The target is a fimbrial protein from Gammaproteobacteria, possibly just one domain of it.

Target sequence: MKKLLSGLISATLLMAGTAQAKDMSANIIISGTLKPAEFTCSVALSESSVSVLENSDTLIKQGDNATSPVTVQASVDGGPECDKLADEGKIAYKFMGVADDADGTVLANSLTDETAAKGVGIGIFNSQNEPVPLNTGRLVAQEGGTFGLQMVQLTNQEAVAGNINSTVTVQIERL

Starting minibinder: ESLLEFIKKNRDKISPDNIIAIGNGGPGGKYAPPAPKFPKPPSEMSDEEIEKAVEEYEKAVEEYNKKIEKEKQ

Predicted structure:
């Protein structure tokens, strides 16, 4: 009887060795917060400067469709989230600038010296050559980023040949 | 409204990269018109810094127009 107890104790020690796999199912506490992604969308432009030229006999009127616009490409930068918003029709381009003194829909000539062209401004046009009003109009990025710039005669003003200079700011708008 | 007043008023909507300068040079641009140069976003610039940037741009436009007038003669 005493010898059998010794054999059981040895077997018990072996079983105790196997019962010490305790490390290992350690519970990992996973904590955290899921936050909305922060991202910023911006515009990229194919040109930082353009030149426009129009003869008096081909000068269109403010409100007319373009005939020979200088084209610029706008695109949306900021990564995949911005690309998705653009593809879903949720981003537009707006064209900001100093408006003309007639209908207020085109860019004013910034020149005021004796060489300045008078009674003219610079219209903004979509890919169908349709006017996009300055400061109020928009071009949905899903429809493409092509826009045109062309000199126009201001409503009820005499066009006088001369130099023209202006700027336009292209702003992204979320819809 | 002047360009200076426009930029001061809209500085939060303007970046170094979202402005297009438009000038006389014609299609295919033998001479590209100068553009305003902002060393940082205008929203981060003081009124005095914006005034200086616009003054430098207006000088560059004046020089550009002199070159264009010369080429037309």
């Amino acid at each position: 009887m005493k010898k059998l107890l010794s054999g059981l104790i040895s077997a018990t020690l072996l079983m105790a060795g196997t019962a010490q796999a305790k490390d290992m199912s350690a519970n990992i506490i996973i904590s955290g917060t899921l936050k909305p992604a922060e991202f910023t969308c911006s515009v990229a432009l194919s040109e930082s400067s353009v030149s426009v030229l129009e003869n008096s006999d081909t000068l269109i009127k403010q409100g007319d469709n373009a005939t020979s616009p200088v084209t610029v490409q706008a695109s949306v930068d900021g990564g995949p989230e911005c690309d998705k918003l653009a593809d879903e029709g949720k981003i537009a381009y707006k064209f900001m600038g100093v408006a003309d003194d007639a209908d207020g829909t085109v860019l004013a000539n910034s020149l005021t010296d004796e060489t300045a062209a008078k009674g003219v401004g610079i219209g903004i046009f979509n890919s169908q050559n349709e006017p996009v009003p300055l400061n109020t109009g928009r071009l949905v990025a899903q429809e493409g980023g092509t826009f045109g710039l062309q000199m126009v005669q201001l409503t009820n003003q005499e066009a006088v040949a001369g130099n023209i200079n202006s700027t336009v700011t292209v702003q992204i708008e979320r819809l | 409204e002047s360009l200076l007043e426009f930029i001061k008023k809209n500085r939060d909507k303007i970046s170094p990269d979202n402005i297009i300068a438009i000038g006389n040079g014609g299609p295919g641009g033998k001479y590209a018109p100068p553009a305003p140069k902002f060393p940082k976003p205008p929203s981060e610039m003081s009124d005095e810094e914006i005034e200086k940037a616009v003054e430098e741009y207006e000088k560059a436009v004046e020089e550009y127009n002199k070159k264009i007038e010369k080429e037309k003669q």

Nothing here is measured in a lab: the structures are predicted, and each effect is judged by the prediction model's score for the interface.

## Trial 1: A21

A to E at position 21, in the binder's strand, is inferior to the starting design by the score. E21 keeps the backbone hydrogen bonds to target S48 and V50 and adds bonds to target N165 and T167. However, positions 20, 21 and 33 of the binder all stop packing on target S49, suggesting that the larger side chain disturbs a close fit.

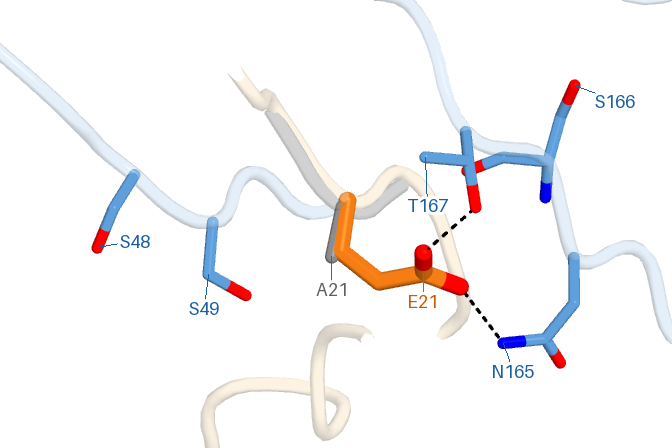
A to E at position 21 near target S48, S49, N165 and T167, with the old side chain gray, the new one orange and target residues blue. Each close-up shows one of several predicted models, with close polar atoms joined by dashes; the description keeps to bonds found in a majority of the models.

## Trial 2: I22

By the score, I to R at position 22 is far inferior. This strand isoleucine packs against target V50, V52, I122 and L149, while arginine yields no reliable pose. A long, charged side chain probably cannot settle among these nonpolar residues.

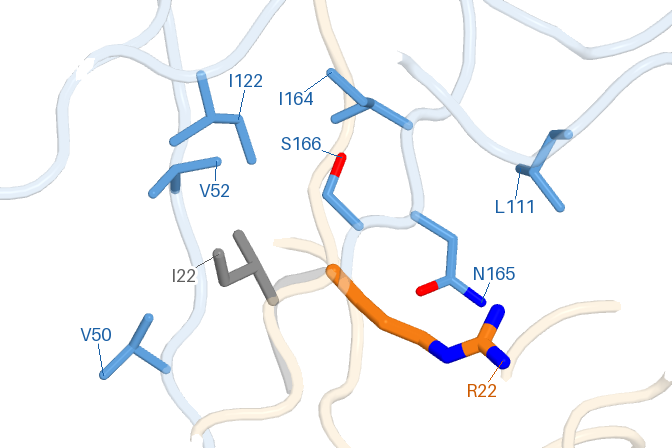
I to R at position 22, with target V50, V52 and I122.

## Trial 3: N24

N to H at position 24, in the loop after the strand, scores about the same and is not kept. N24 packs on target N163 and I164 and hydrogen-bonds to the I164 backbone, whereas histidine only grazes target S51, V52, L53 and I164. The asparagine's contacts appear dispensable here.

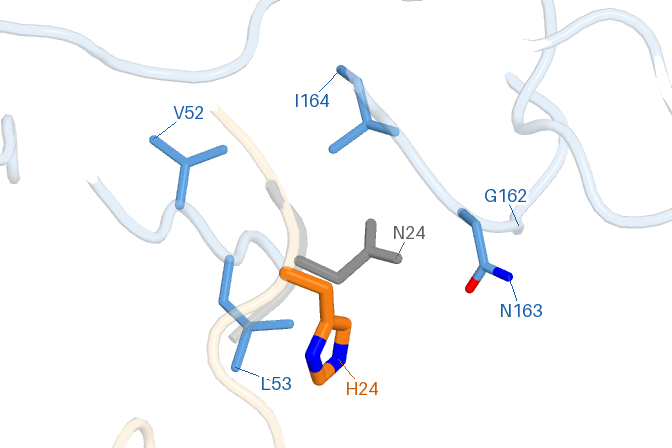
N to H at position 24, with target V52, L53, N163 and I164.

## Trial 4: I20

I to L at position 20 is superior by the score and becomes the current lead. Both strand residues pack on target S49, V50, V72, F147 and V168 and pair with the V168 backbone, but leucine trades target L45 for S48. Binder D17 also gains a backbone bond to target L45, and binder A35 now rests on S48. Branching farther from the backbone may let leucine fill this largely hydrophobic site more comfortably.

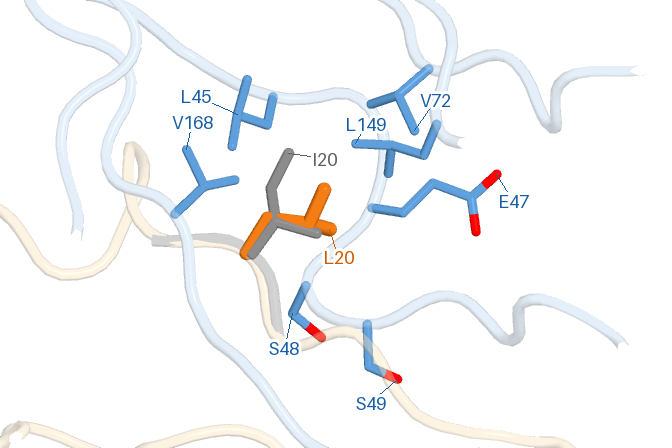
I to L at position 20, with target L45, S48, V72 and V168.

## Trial 5: A35

A to P at loop position 35 is far inferior to the current lead by the score. Alanine lies against target S48, while proline packs on target S49 and V50 and makes a backbone bond to S49. Binder P33 loses its own S49 bond and V50 contact, and binder N24 loses a bond to target N163. The rigid ring seems to shift how the loop sits.

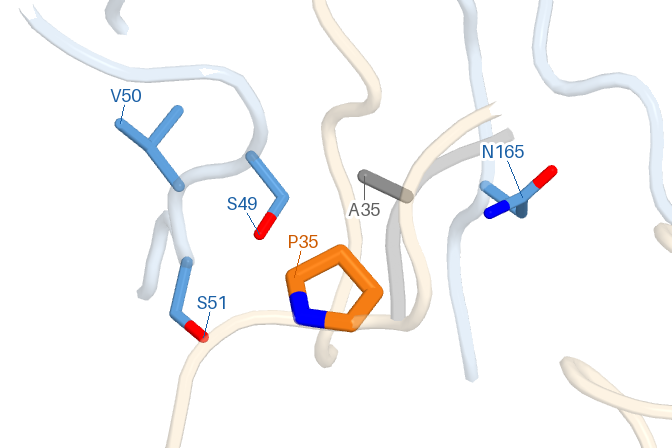
A to P at position 35, the old binder laid onto the new pose, with target S49, V50 and S51.

## Trial 6: D17

The score rates D to N at position 17 as inferior. D17, in the loop before the strand, makes a backbone bond to target L45, but N17 only brushes target V43 and L45. Because the bond involves no side chain, aspartate may help indirectly by shaping the loop.

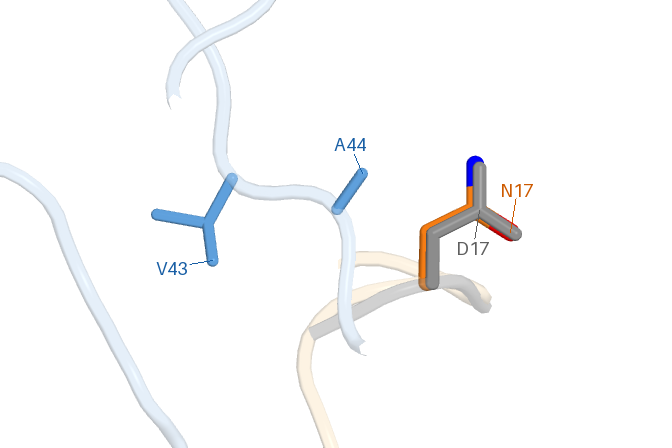
D to N at position 17, with target V43 and A44.

## Trial 7: N18

N to I at loop position 18 proves far inferior by the score. Isoleucine retains the packing on target V43 and the backbone pairing with V170, and also packs on target T169 and V170. It cannot make asparagine's side-chain hydrogen bond to the V170 backbone, and binder D17 lets go of target L45. Added nonpolar contact apparently does not make up for these losses.

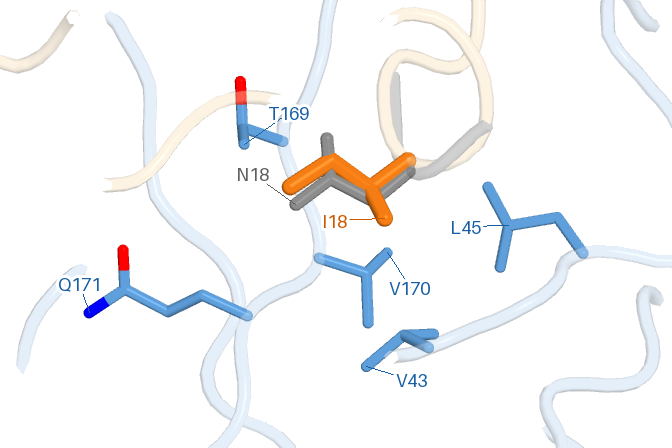
N to I at position 18, with target V43, T169 and V170.

## Trial 8: E1

E to D at position 1 leaves the score essentially level, so the current lead stays. Either acid at the binder's N-terminus only skims target V98. Binder P36 loses contact with target T167, at no evident cost.

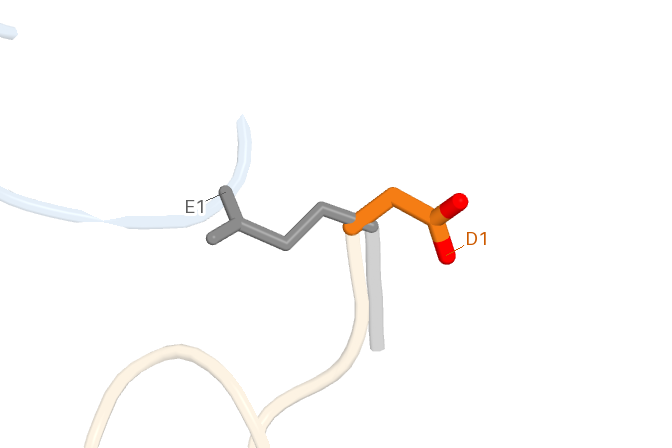
E to D at position 1, with no target residue close enough to draw.

## Trial 9: N18

With N to A at position 18, the design is far inferior by the score. Alanine still touches target V43 and pairs with V170, but the side-chain bond to V170 goes, as does binder D17's bond to target L45. Binder I19 also leaves target T167. Since small and bulky nonpolar replacements both fare badly, the asparagine amide is probably what matters.

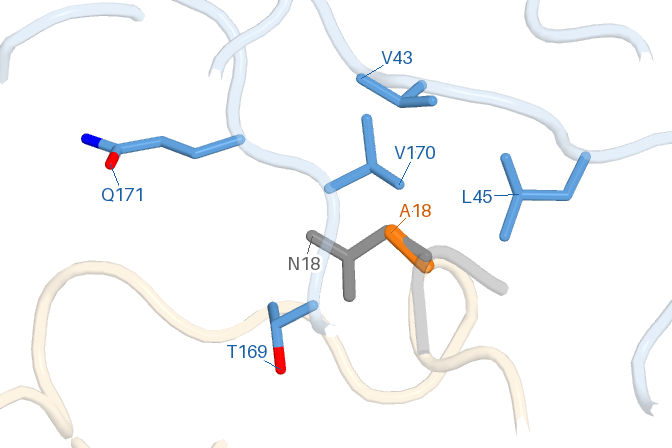
N to A at position 18, with target V43, L45 and V170.

## Trial 10: A35

A to K at position 35 comes out inferior by the score. Lysine hardly reaches target S48, where alanine packs. Binder G25 gains a bond to target S51, but binder D17, P33 and Y57 lose contacts with target L45, S51 and T167, respectively. The flexible, charged chain may find no useful partner here.

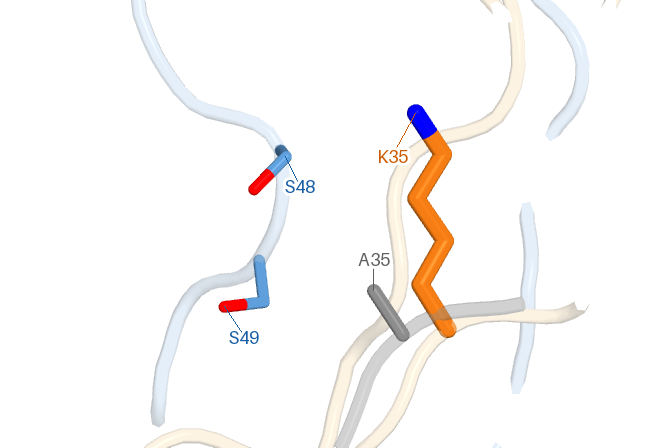
A to K at position 35, with target S48 and S49.

## Trial 11: I22

I to E at position 22 is far inferior by the score. In the current lead, I22 packs on target V50, V52, I122, L149, T167 and V168, and with glutamate the model cannot place the binder confidently. Both charges now do poorly, pointing to a hydrophobic requirement.

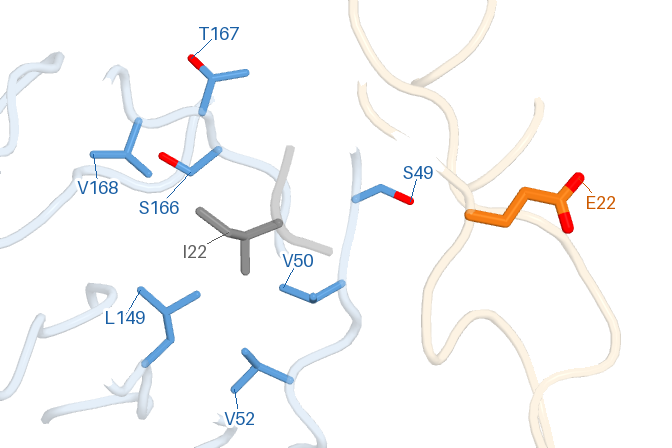
I to E at position 22, the variant laid onto the earlier pose, with target V50, V52, L149 and V168.

## Trial 12: A35

The score is about unchanged by A to Q at position 35, which is not carried forward. Glutamine preserves the packing on target S48 and adds a hydrogen bond to its backbone. Of the three replacements, only this one stays packed on S48, which may be why it is tolerated. Binder D17's bond to target L45 and P33's bond to target S49 both disappear, so neither loss alone explains earlier declines.

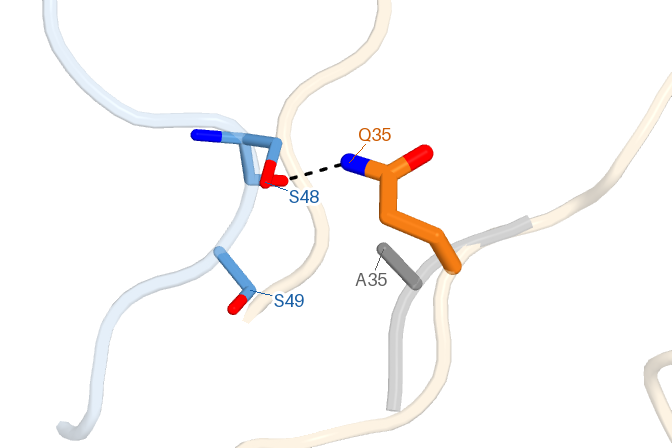
A to Q at position 35, with target S48 and S49.

## Trial 13: N65

N to F at position 65, in the binder's second helix, is superior by the score and becomes the current lead. Asparagine scarcely meets target L111 and N163, while phenylalanine packs on both and on target N165. Binder N24 also gains hydrogen bonds to target E54 and the I164 backbone, though binder F6 leaves target V98. The broad aromatic ring likely fills a gap between helix and target.

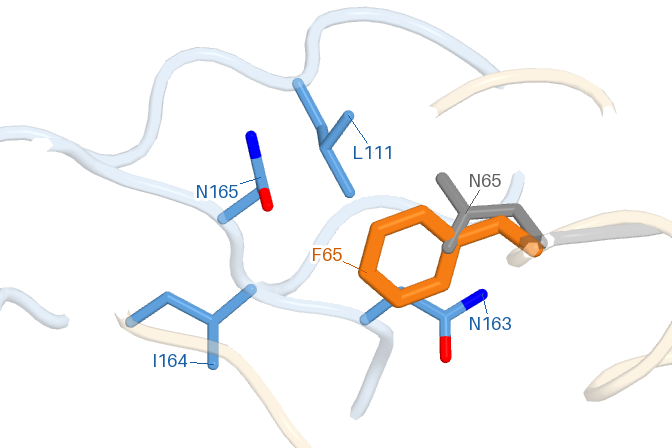
N to F at position 65, with target L111, N163 and N165.

## Trial 14: I22

Against the current lead, I to Q at position 22 is far inferior by the score. Isoleucine's packing around target V50, V52, I122 and L149 gives way to a complex with no trustworthy pose. Glutamine is neutral, so polarity even without charge seems unwelcome here.

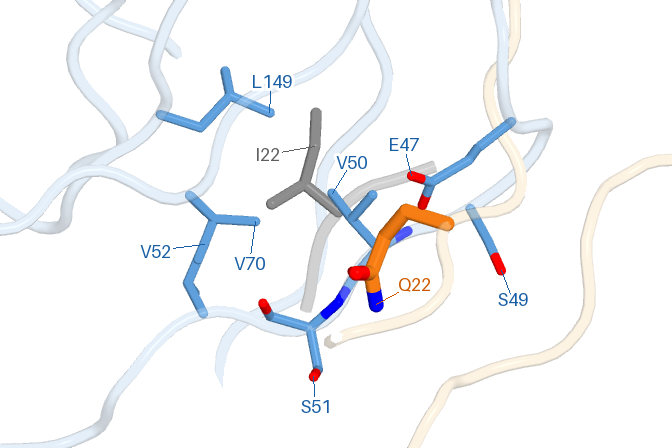
I to Q at position 22, the variant laid onto the earlier pose, with target V50, V52 and L149.

## Trial 15: L20

L to R at position 20 is, by the score, far inferior. Leucine nestles against target V50, V72, F147 and V168, and arginine leaves the binder's placement uncertain. Burying a charge in this site is probably too costly.

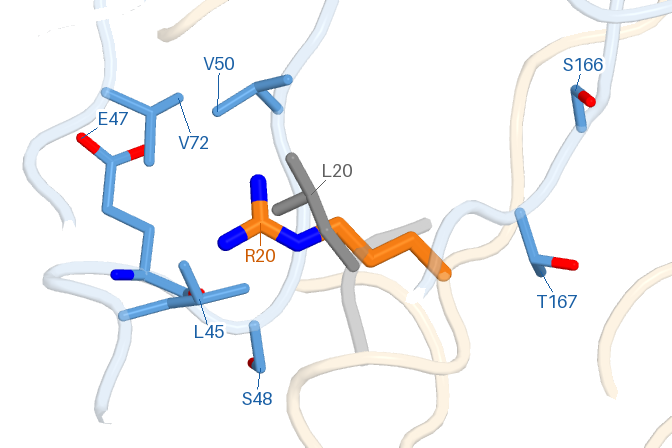
L to R at position 20, the variant laid onto the earlier pose, with target V50 and V72.

## Trial 16: D17

D to P at position 17 ranks as far inferior by the score. The backbone bond to target L45 vanishes, proline makes no consistent contact, and the pose shifts. Binder N18 loses its side-chain bond to target V170, L20 leaves target V72, and K13 leaves target Q171. Proline's constrained backbone may misalign the entry into the strand.

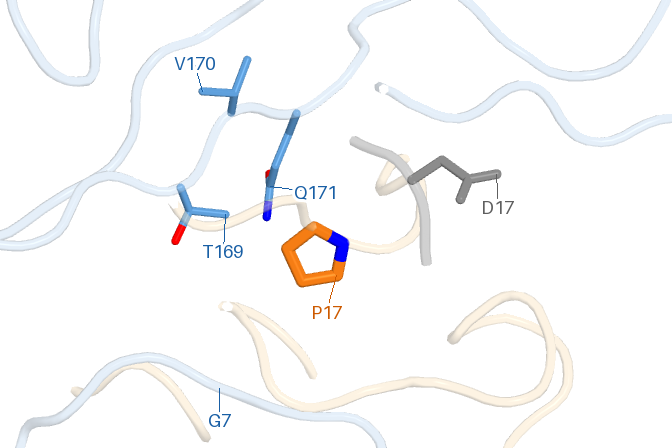
D to P at position 17, the old binder laid onto the new pose, with target T169, V170 and Q171.

## What the predictions favor

The best design carries I to L at position 20 and N to F at position 65. It is far superior to the start by the score, and its interface is confidently predicted.

Final sequence: ESLLEFIKKNRDKISPDNILAIGNGGPGGKYAPPAPKFPKPPSEMSDEEIEKAVEEYEKAVEEYFKKIEKEKQ

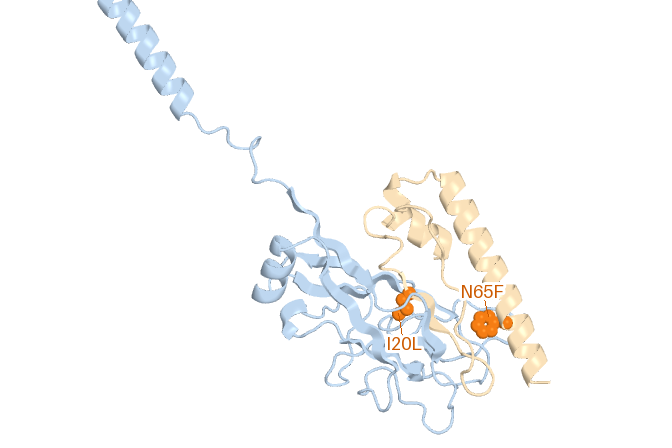
The final complex, with the target pale blue, the binder pale orange and the side chains that differ from the start as orange spheres.

The predictions favor a binder strand that pairs with target S48, V50 and V52 on one side and S166 and V168 on the other. Two hydrophobic side chains anchor it: L20 against target V72 and F147, and I22 against target I122 and L149. Between them, a small alanine is preferred to glutamate at position 21.

Around the strand, the model favors binder D17, an N18 amide that bonds to the target V170 backbone, alanine or glutamine at position 35 against target S48, and phenylalanine at position 65 against target L111, N163 and N165. Binder positions 1 and 24 tolerate the one substitution tried at each.

The changes to avoid are arginine at binder position 20, charged or polar residues at 22, nonpolar residues at 18, asparagine or proline at 17, and lysine or proline at 35.